# Side-chain changes in a nanobody against an SCP domain-containing protein

The target was an SCP domain-containing protein from Paracoccaceae: MSRVIIRRRGLSFLQDLMKKFVSVVVICLVAACSQPDAPKPDNPIVPSMPKGIVRTDGHRAVNVSVAGDAQCRALSASETGIALSQTNAVRAQAGLSSLRGNAKLQKAAQQQACDMARRGQMDHRGVASTGPGMRVKQLGYTPRITAENIAAGASSIFDLNGALREWSSSAKHRENIVIPQLQDMGIGHALSADGRFAYWSVVYSAPR

The starting nanobody (VHH), numbered sequentially along its chain: EVQLVESGGGLVQAGGSLRLSCVASGITISSQFMAWYRQPPGNERDWVATIIDGDPSYADSVKGRFTVSRDNAKNTLYLQMNSLEPEDTATYYCWDFDNYIWGQGTLVTVSS

This is the structural model for those sequences.
């Protein structure tokens, strides 16, 4: 039995089949939402666009759990230290500089994890944000690049280490970890209203 | 039970000023992560300004023209809008990030 049973072990061989279906749909839908550089405002659904480059891990909105009052508890200093240490181990293997914890990114990631858990959806968009670039700006961080990884799974087995392994072993998630220009990181966690699903969000950025 | 109610919208000429109010009931906003958004006709809501513990942040399109503030005694969030442009025409909403609730909105129309 794997620690991410449904999303990982059962999904490993189903992931090959699901990758055919999800690759066609997810790449077309999600890549258009977050890449390339932000579109010009004169085409004009949003008069205020986030500045800088914004990258996501390609997840489009997917229903996961019941909506309702999420359990939005911040990670401990020990847990955020583990996340930072393991992320920096991945970067060191790629020959890259270490990231630092950042309180504004921590708040942004916590807000997104809580937002996802309240809606019961994995989504890089929030109810009040177009993506991670807007969220960090809303907290007074001025980004030149922002990237975000998200994950969800059964709360009984999908813990911090499970989320970190998912992001480091998946090519699209790993690409966000190893962006050379990154300097700062924050991570958030929440449980669904019924407590059965854990939601994780990590945001990486560099200031202007 | 918990409500945010915006007011102070109206018709104003370009270059004019308005002050919007968002009165909270059923919650206390004194330390809340609060924001103003706006929704132009036929478009999604756009972020305008955020305030947390007295520290404001602004979208680039309104920086220097708009000021967000909070009066804790009145449980009210304000948006002072100066040098209004036709592109500022929208329904303005307040939002509470901590309680996850929208106001009902107040319409601002800026004529050229």
């Amino acid at each position: 039995m794997s620690r991410v049973i449904i999303r990982r072990r059962g999904l490993s061989f189903l992931q090959d089949l699901m990758k055919k279906f999800v690759s066609v749909v997810v790449i077309c839908l999600v890549a258009a939402c977050s890449q390339p550089d932000a579109p010009k405002p004169d085409n004009p659904i949003v008069p205020s666009m986030p500045k800088g480059i914004v990258r996501t891990d390609g997840h489009r909105a997917v229903n996961v759990s019941v909506a309702g009052d999420a359990q939005c508890r911040a990670l401990s200093a020990s847990e955020t230290g583990i996340a930072l240490s393991q992320t920096n181990a991945v970067r060191a293997q790629a020959g890259l500089s270490s990231l630092r914890g950042n309180a504004k990114l921590q708040k942004a990631a916590q807000q997104q994890a809580c937002d996802m858990a309240r809606r019961g959806q994995m989504d890089h968009r929030g109810v009040a944000s177009t993506g991670p670039g807007m969220r960090v700006k809303q907290l007074g961080y001025t980004p030149r690049i922002t990237a975000e990884n998200i994950a969800a799974g059964a709360s009984s087995i999908f813990d911090l280490n499970g989320a970190l392994r998912e992001w480091s072993s998946s090519a699209k998630h790993r690409e966000n970890i190893v962006i050379p220009q990154l300097q700062d990181m924050g991570i958030g966690h929440a449980l669904s209203a019924d407590g059965r699903f854990a939601y994780w969000s990590v945001v990486y950025s560099a200031p202007r | 039970e918990v409500q945010l109610v915006e007011s102070g919208g109206g018709l104003v000429q370009a270059g004019g000023s308005l002050r919007l109010s968002c009165v909270a009931s059923g919650i206390t906003i004194s330390s809340q992560f609060m924001a103003w958004y706006r929704q132009p006709p036929g478009n999604e809501r756009d972020w305008v300004a955020t305030i947390i513990d007295g520290d404001p942040s602004y979208a680039d399109s309104v920086k220097g023209r708009f000021t967000v503030s909070r009066d804790n005694a009145k449980n009210t969030l304000y948006l002072q809008m100066n040098s209004l442009e036709p592109e500022d025409t929208a329904t303005y909403y307040c939002w509470d990030f901590d309680n996850y609730i929208w106001g009902q909105g107040t319409l601002v129309t800026v004529s050229s």

All structures and effects on binding described here came from computation, and none was measured in an experiment.

## CDR1 and CDR3

The first variant, S31N+Q32N in CDR1, ranked better and became the working design. Neither position touched the target consistently, before or after. Nearby, the binder's F33 traded contact with target K107 for contact with target Q138. The asparagines may have acted indirectly through the loop's shape, but the contacts did not explain the gain or show which change mattered.

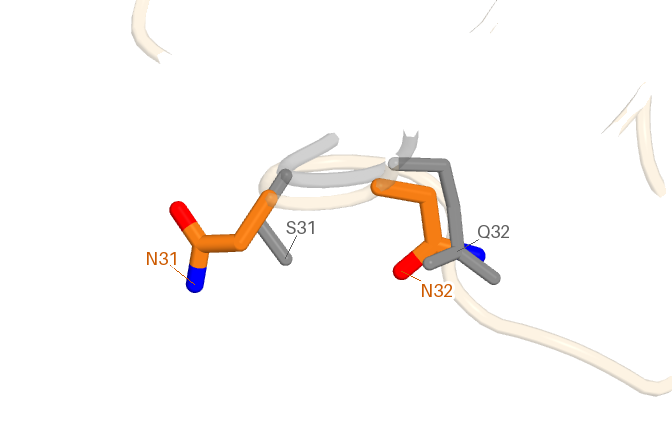
S31N+Q32N, with no target residue near enough to draw; close-ups show old side chains in gray, new ones in orange and target residues in blue. Only one of the repeated predictions is pictured each time, with dashes for its possible hydrogen bonds; the text counts only contacts that most of the models share.

F33L, also in CDR1, was predicted to bind far worse. The phenylalanine had rested against target Q111, Q138 and L139, whereas the leucine variant could not be placed reliably on the target. Leucine is also hydrophobic, so greasiness alone was apparently not enough in this setting.

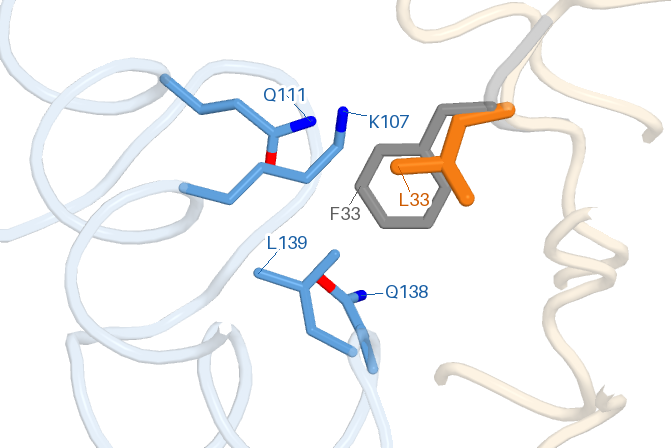
F33L with target K107, Q111, Q138 and L139.

In CDR3, Y100V ranked far worse. The tyrosine had lain against target D115, R118 and V127 and hydrogen-bonded to the backbone of target Q111. With valine, no dependable binding mode emerged. A short, branched side chain probably could not cover the surface that the ring had spanned.

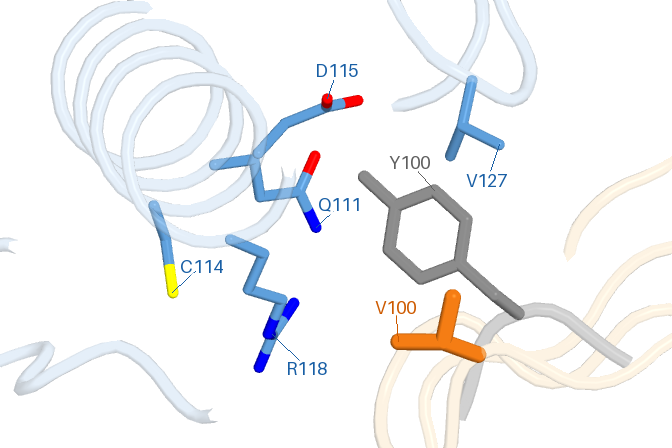
Y100V with target Q111, C114, D115, R118 and V127.

## CDR2

T50Y+S57Y was predicted to be very harmful. The binder's T50 had sat against target Q138, and its S57 had hydrogen-bonded to the backbone of target G140. The variant's position on the target was uncertain. Replacing two small residues with rings may have crowded this region, though neither change could be blamed individually.

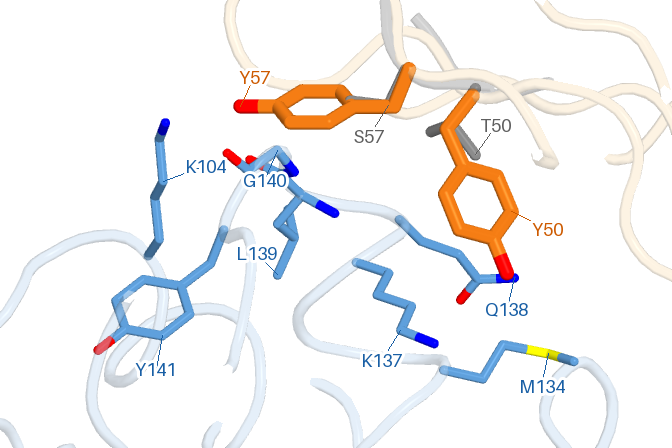
T50Y+S57Y laid onto the earlier design's pose, with target K104, M134 and K137 through Y141.

I52Y was expected to enhance affinity greatly, and it joined the working design. Isoleucine had touched target K107, while tyrosine reached target L139 as well. A ring suits such a site because it can lie against both a leucine and the hydrocarbon stem of a lysine.

The binder also shifted: its F33 regained target K107, its D98 gained a hydrogen bond to target Q111, and its framework W47 lost contact with target K137. The benefit may therefore have come from both the wider contact and the new seating.

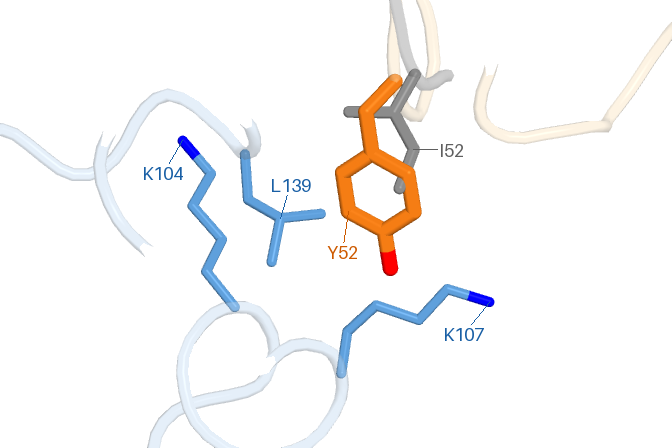
I52Y with target K104, K107 and L139, the old binder laid onto the new pose.

## The loops facing target K107 to R118 and K137 to G140

The CDR3 pair F97S+D98R was far inferior by the score. The binder's F97 had leaned on target Q111, while its D98 had formed a salt bridge with target K107 and a hydrogen bond to Q111. The variant had no trustworthy pose. Losing the ring and putting a positive charge beside a lysine were both plausible causes, and this variant could not separate them.

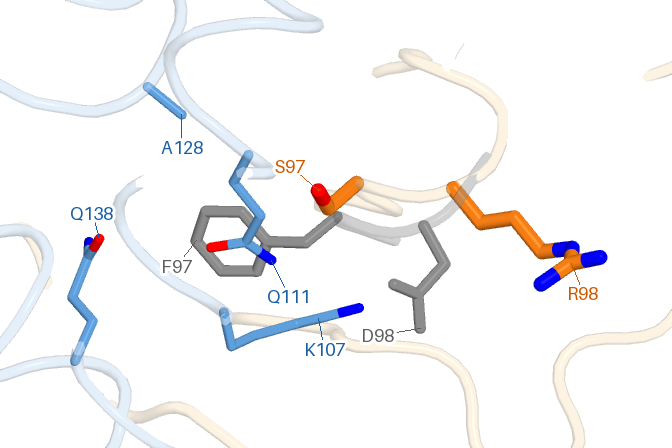
F97S+D98R with target K107, Q111, A128 and Q138.

F33T+S57W ranked about level with the working design and was not kept. Threonine only grazed target K107 and L139, where phenylalanine had made firm contact with both and with target Q138. Tryptophan replaced the serine's hydrogen bond to the target G140 backbone with packing against L139 and G140.

As the pose moved, the binder's F97 picked up target Q138, its T50 lost that residue, and its D98 lost the hydrogen bond to target Q111. The tryptophan may have compensated for the missing phenylalanine, although neither change was tested alone. Evidently a ring at binder position 33 was not indispensable, and bulk at 57 could be accommodated.

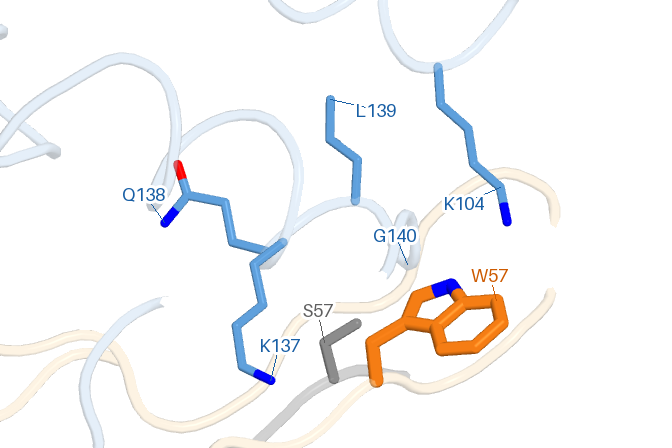
The S57W change of F33T+S57W, with target K104, K137, Q138, L139 and G140.

F33E was expected to reduce affinity sharply. The ring's contacts with target K107, Q138 and L139 gave way to an unreliable pose. Although the lysine offered a possible charge partner, the cost of burying a carboxylate beside a leucine probably outweighed that attraction.

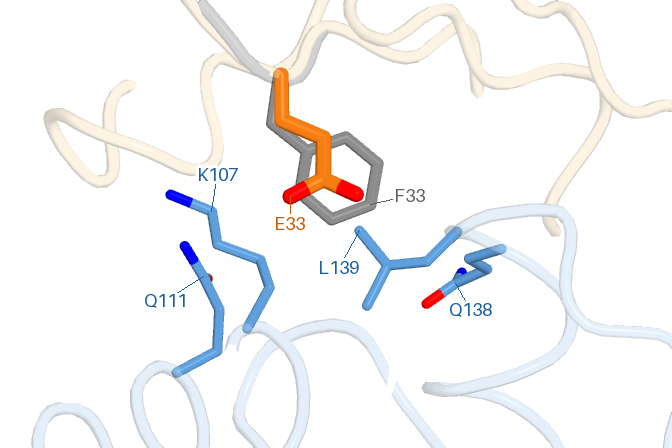
F33E laid onto the earlier design's pose, with target K107, Q111, Q138 and L139.

Y100F was predicted to be harmless, but it offered no advantage and the tyrosine stayed. Despite a shift in pose, phenylalanine kept the contacts with target C114, D115, R118 and V127. It lost the hydrogen bonds to the backbone of target Q111 and D115, which suggested that the ring mattered much more than the hydroxyl.

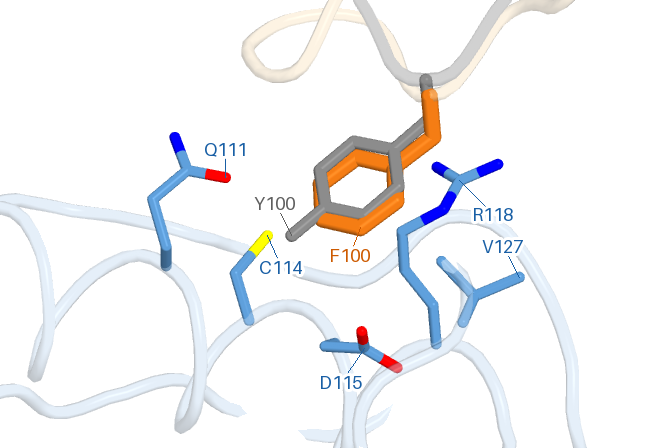
Y100F with target Q111, C114, D115, R118 and V127.

S57D in CDR2 ranked far worse. Aspartate gave up the serine's hydrogen bond to the target G140 backbone and instead touched target K137, forming a salt bridge. The binder moved, and its F33 lost target K107. An exposed salt bridge often gains little over contact with water, and this one apparently did not repay those losses. Since tryptophan had been tolerated here alongside F33T, charge seemed a likelier problem than size.

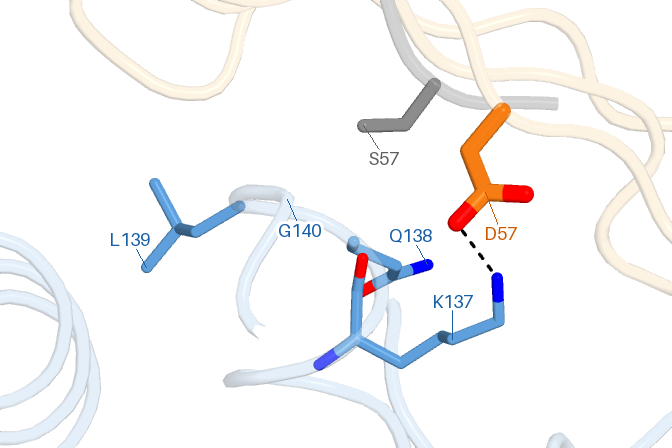
S57D with target K137, Q138, L139 and G140.

With F97M in CDR3, the binder was predicted to bind far worse. Phenylalanine had contacted target Q111, and the methionine variant could not be positioned with confidence. That modest contact hardly explained so large a drop. The rigid ring may also have supported the loop's shape.

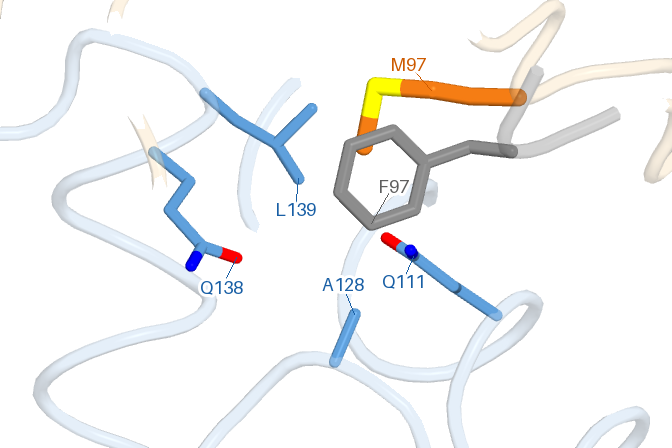
F97M with target Q111, A128, Q138 and L139.

Y100G was also far inferior by the score. Glycine just brushed target R118, giving up the tyrosine's broad contact with target C114, D115, R118 and V127 and its hydrogen bonds to the target backbone. In the shifted pose, the backbone of the binder's D98 hydrogen-bonded to target R118, evidently a poor substitute. As with valine, the missing ring was the likely cause, perhaps compounded by a floppier loop.

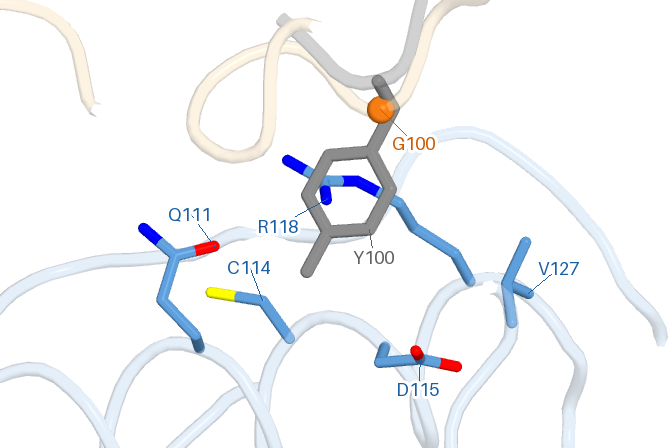
Y100G with target Q111, C114, D115, R118 and V127.

## CDR2 and CDR3 around target Q138

T50D+Y52E in CDR2 was predicted to be very harmful. The binder's T50 had touched target Q138 and hydrogen-bonded to its backbone, while its Y52 had covered target K107 and L139. No reliable complex was obtained with the two acids. Lost ring packing, buried charge or repulsion between the carboxylates could each have contributed.

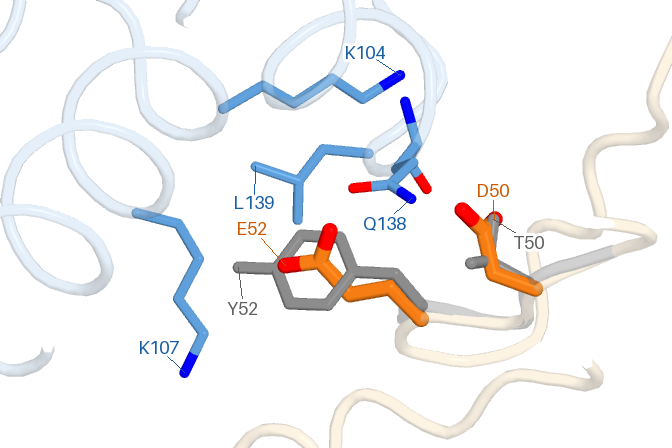
T50D+Y52E laid onto the earlier design's pose, with target K104, K107, Q138 and L139.

T50S ranked better and was carried into the working design. Serine kept the hydrogen bond to the target Q138 backbone but no longer pressed against that residue. The pose adjusted, bringing the binder's W47 back onto target K137. The binder's S57 gained a hydrogen bond to the K137 backbone, and its D55 formed a salt bridge with target K104. Removing the threonine's methyl group seemed to let the surrounding residues settle more favorably while preserving the useful hydroxyl.

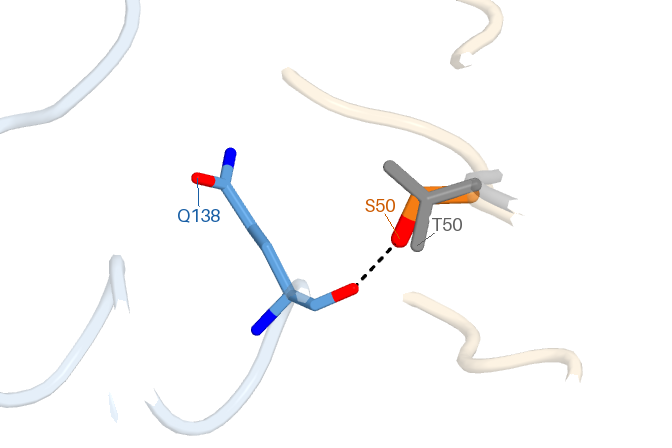
T50S with target Q138.

Y58F in CDR2 left the ranking essentially unchanged and was not adopted. Tyrosine had only skimmed target K137, and phenylalanine made no consistent contact. The pose shifted and the binder's F97 settled against target Q138, without net benefit. The hydroxyl at this peripheral position appeared to contribute little.

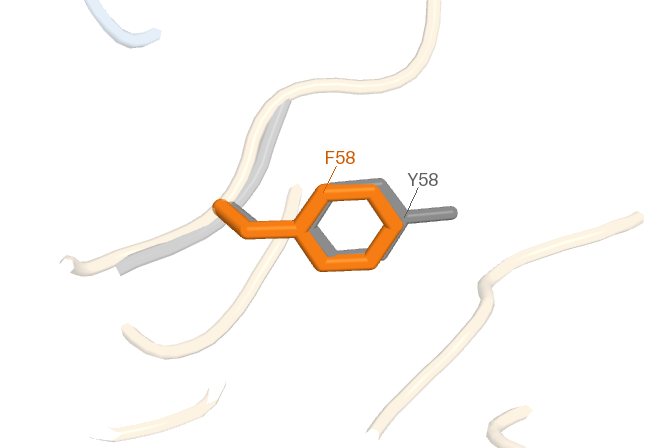
Y58F, with no target residue near enough to draw.

F97W+Y100H in CDR3 was predicted to bind worse. Tryptophan made firmer contact with target Q111 and A128 than phenylalanine had. Histidine, however, kept only target R118, losing the tyrosine's contacts with target C114 and D115 and its hydrogen bonds to target Q111. The binder also moved, so that its W47 and D60 both lost target K137. Poorer coverage by the smaller, more polar ring was a plausible cause, but the tryptophan could also have driven the shift.

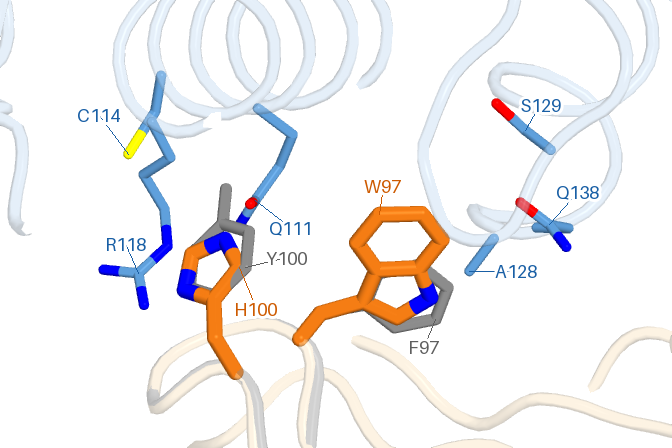
F97W+Y100H with target Q111, C114, R118, A128, S129 and Q138, the old binder laid onto the new pose.

## The whole interface

The best design overall carried S31N+Q32N+T50S+I52Y. It ranked far better than the starting nanobody, and its interface was predicted with confidence.

Final sequence: EVQLVESGGGLVQAGGSLRLSCVASGITISNNFMAWYRQPPGNERDWVASIYDGDPSYADSVKGRFTVSRDNAKNTLYLQMNSLEPEDTATYYCWDFDNYIWGQGTLVTVSS

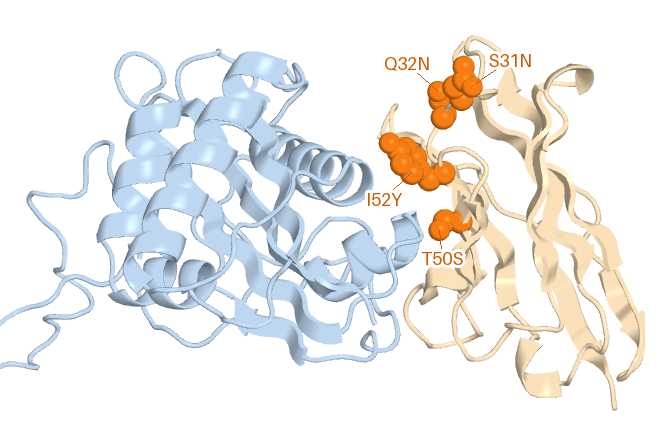
The final complex, with the target in pale blue, the binder in pale orange and side chains that differ from the start as orange spheres.

Against this target, the predictions favor aromatic rings laid across the helical surface. The binder's Y52 and F33 shared target K107 and L139, and position 100 did best with tyrosine or phenylalanine against target C114, D115 and R118. Phenylalanine at binder position 97 is worth keeping despite its light contacts.

Beside the backbone of target K137, Q138 and G140, the predictions favor small hydroxyl side chains, with serine at binder positions 50 and 57. The binder's acids found partners at D55 (target K104), D60 (target K51 and K137) and D98 (target K107), though none was tested alone. Its Y37, W47 and W95, never varied, covered target V127, A128, M134, K137 and Q138.

The predictions argue against leucine or glutamate at binder position 33, aspartate at 57, methionine at 97 and small residues at 100. The pairs T50Y+S57Y, T50D+Y52E, F97S+D98R and F97W+Y100H are also disfavored. The target's many lysines are not reason enough to add an acid where a ring or hydroxyl already fits.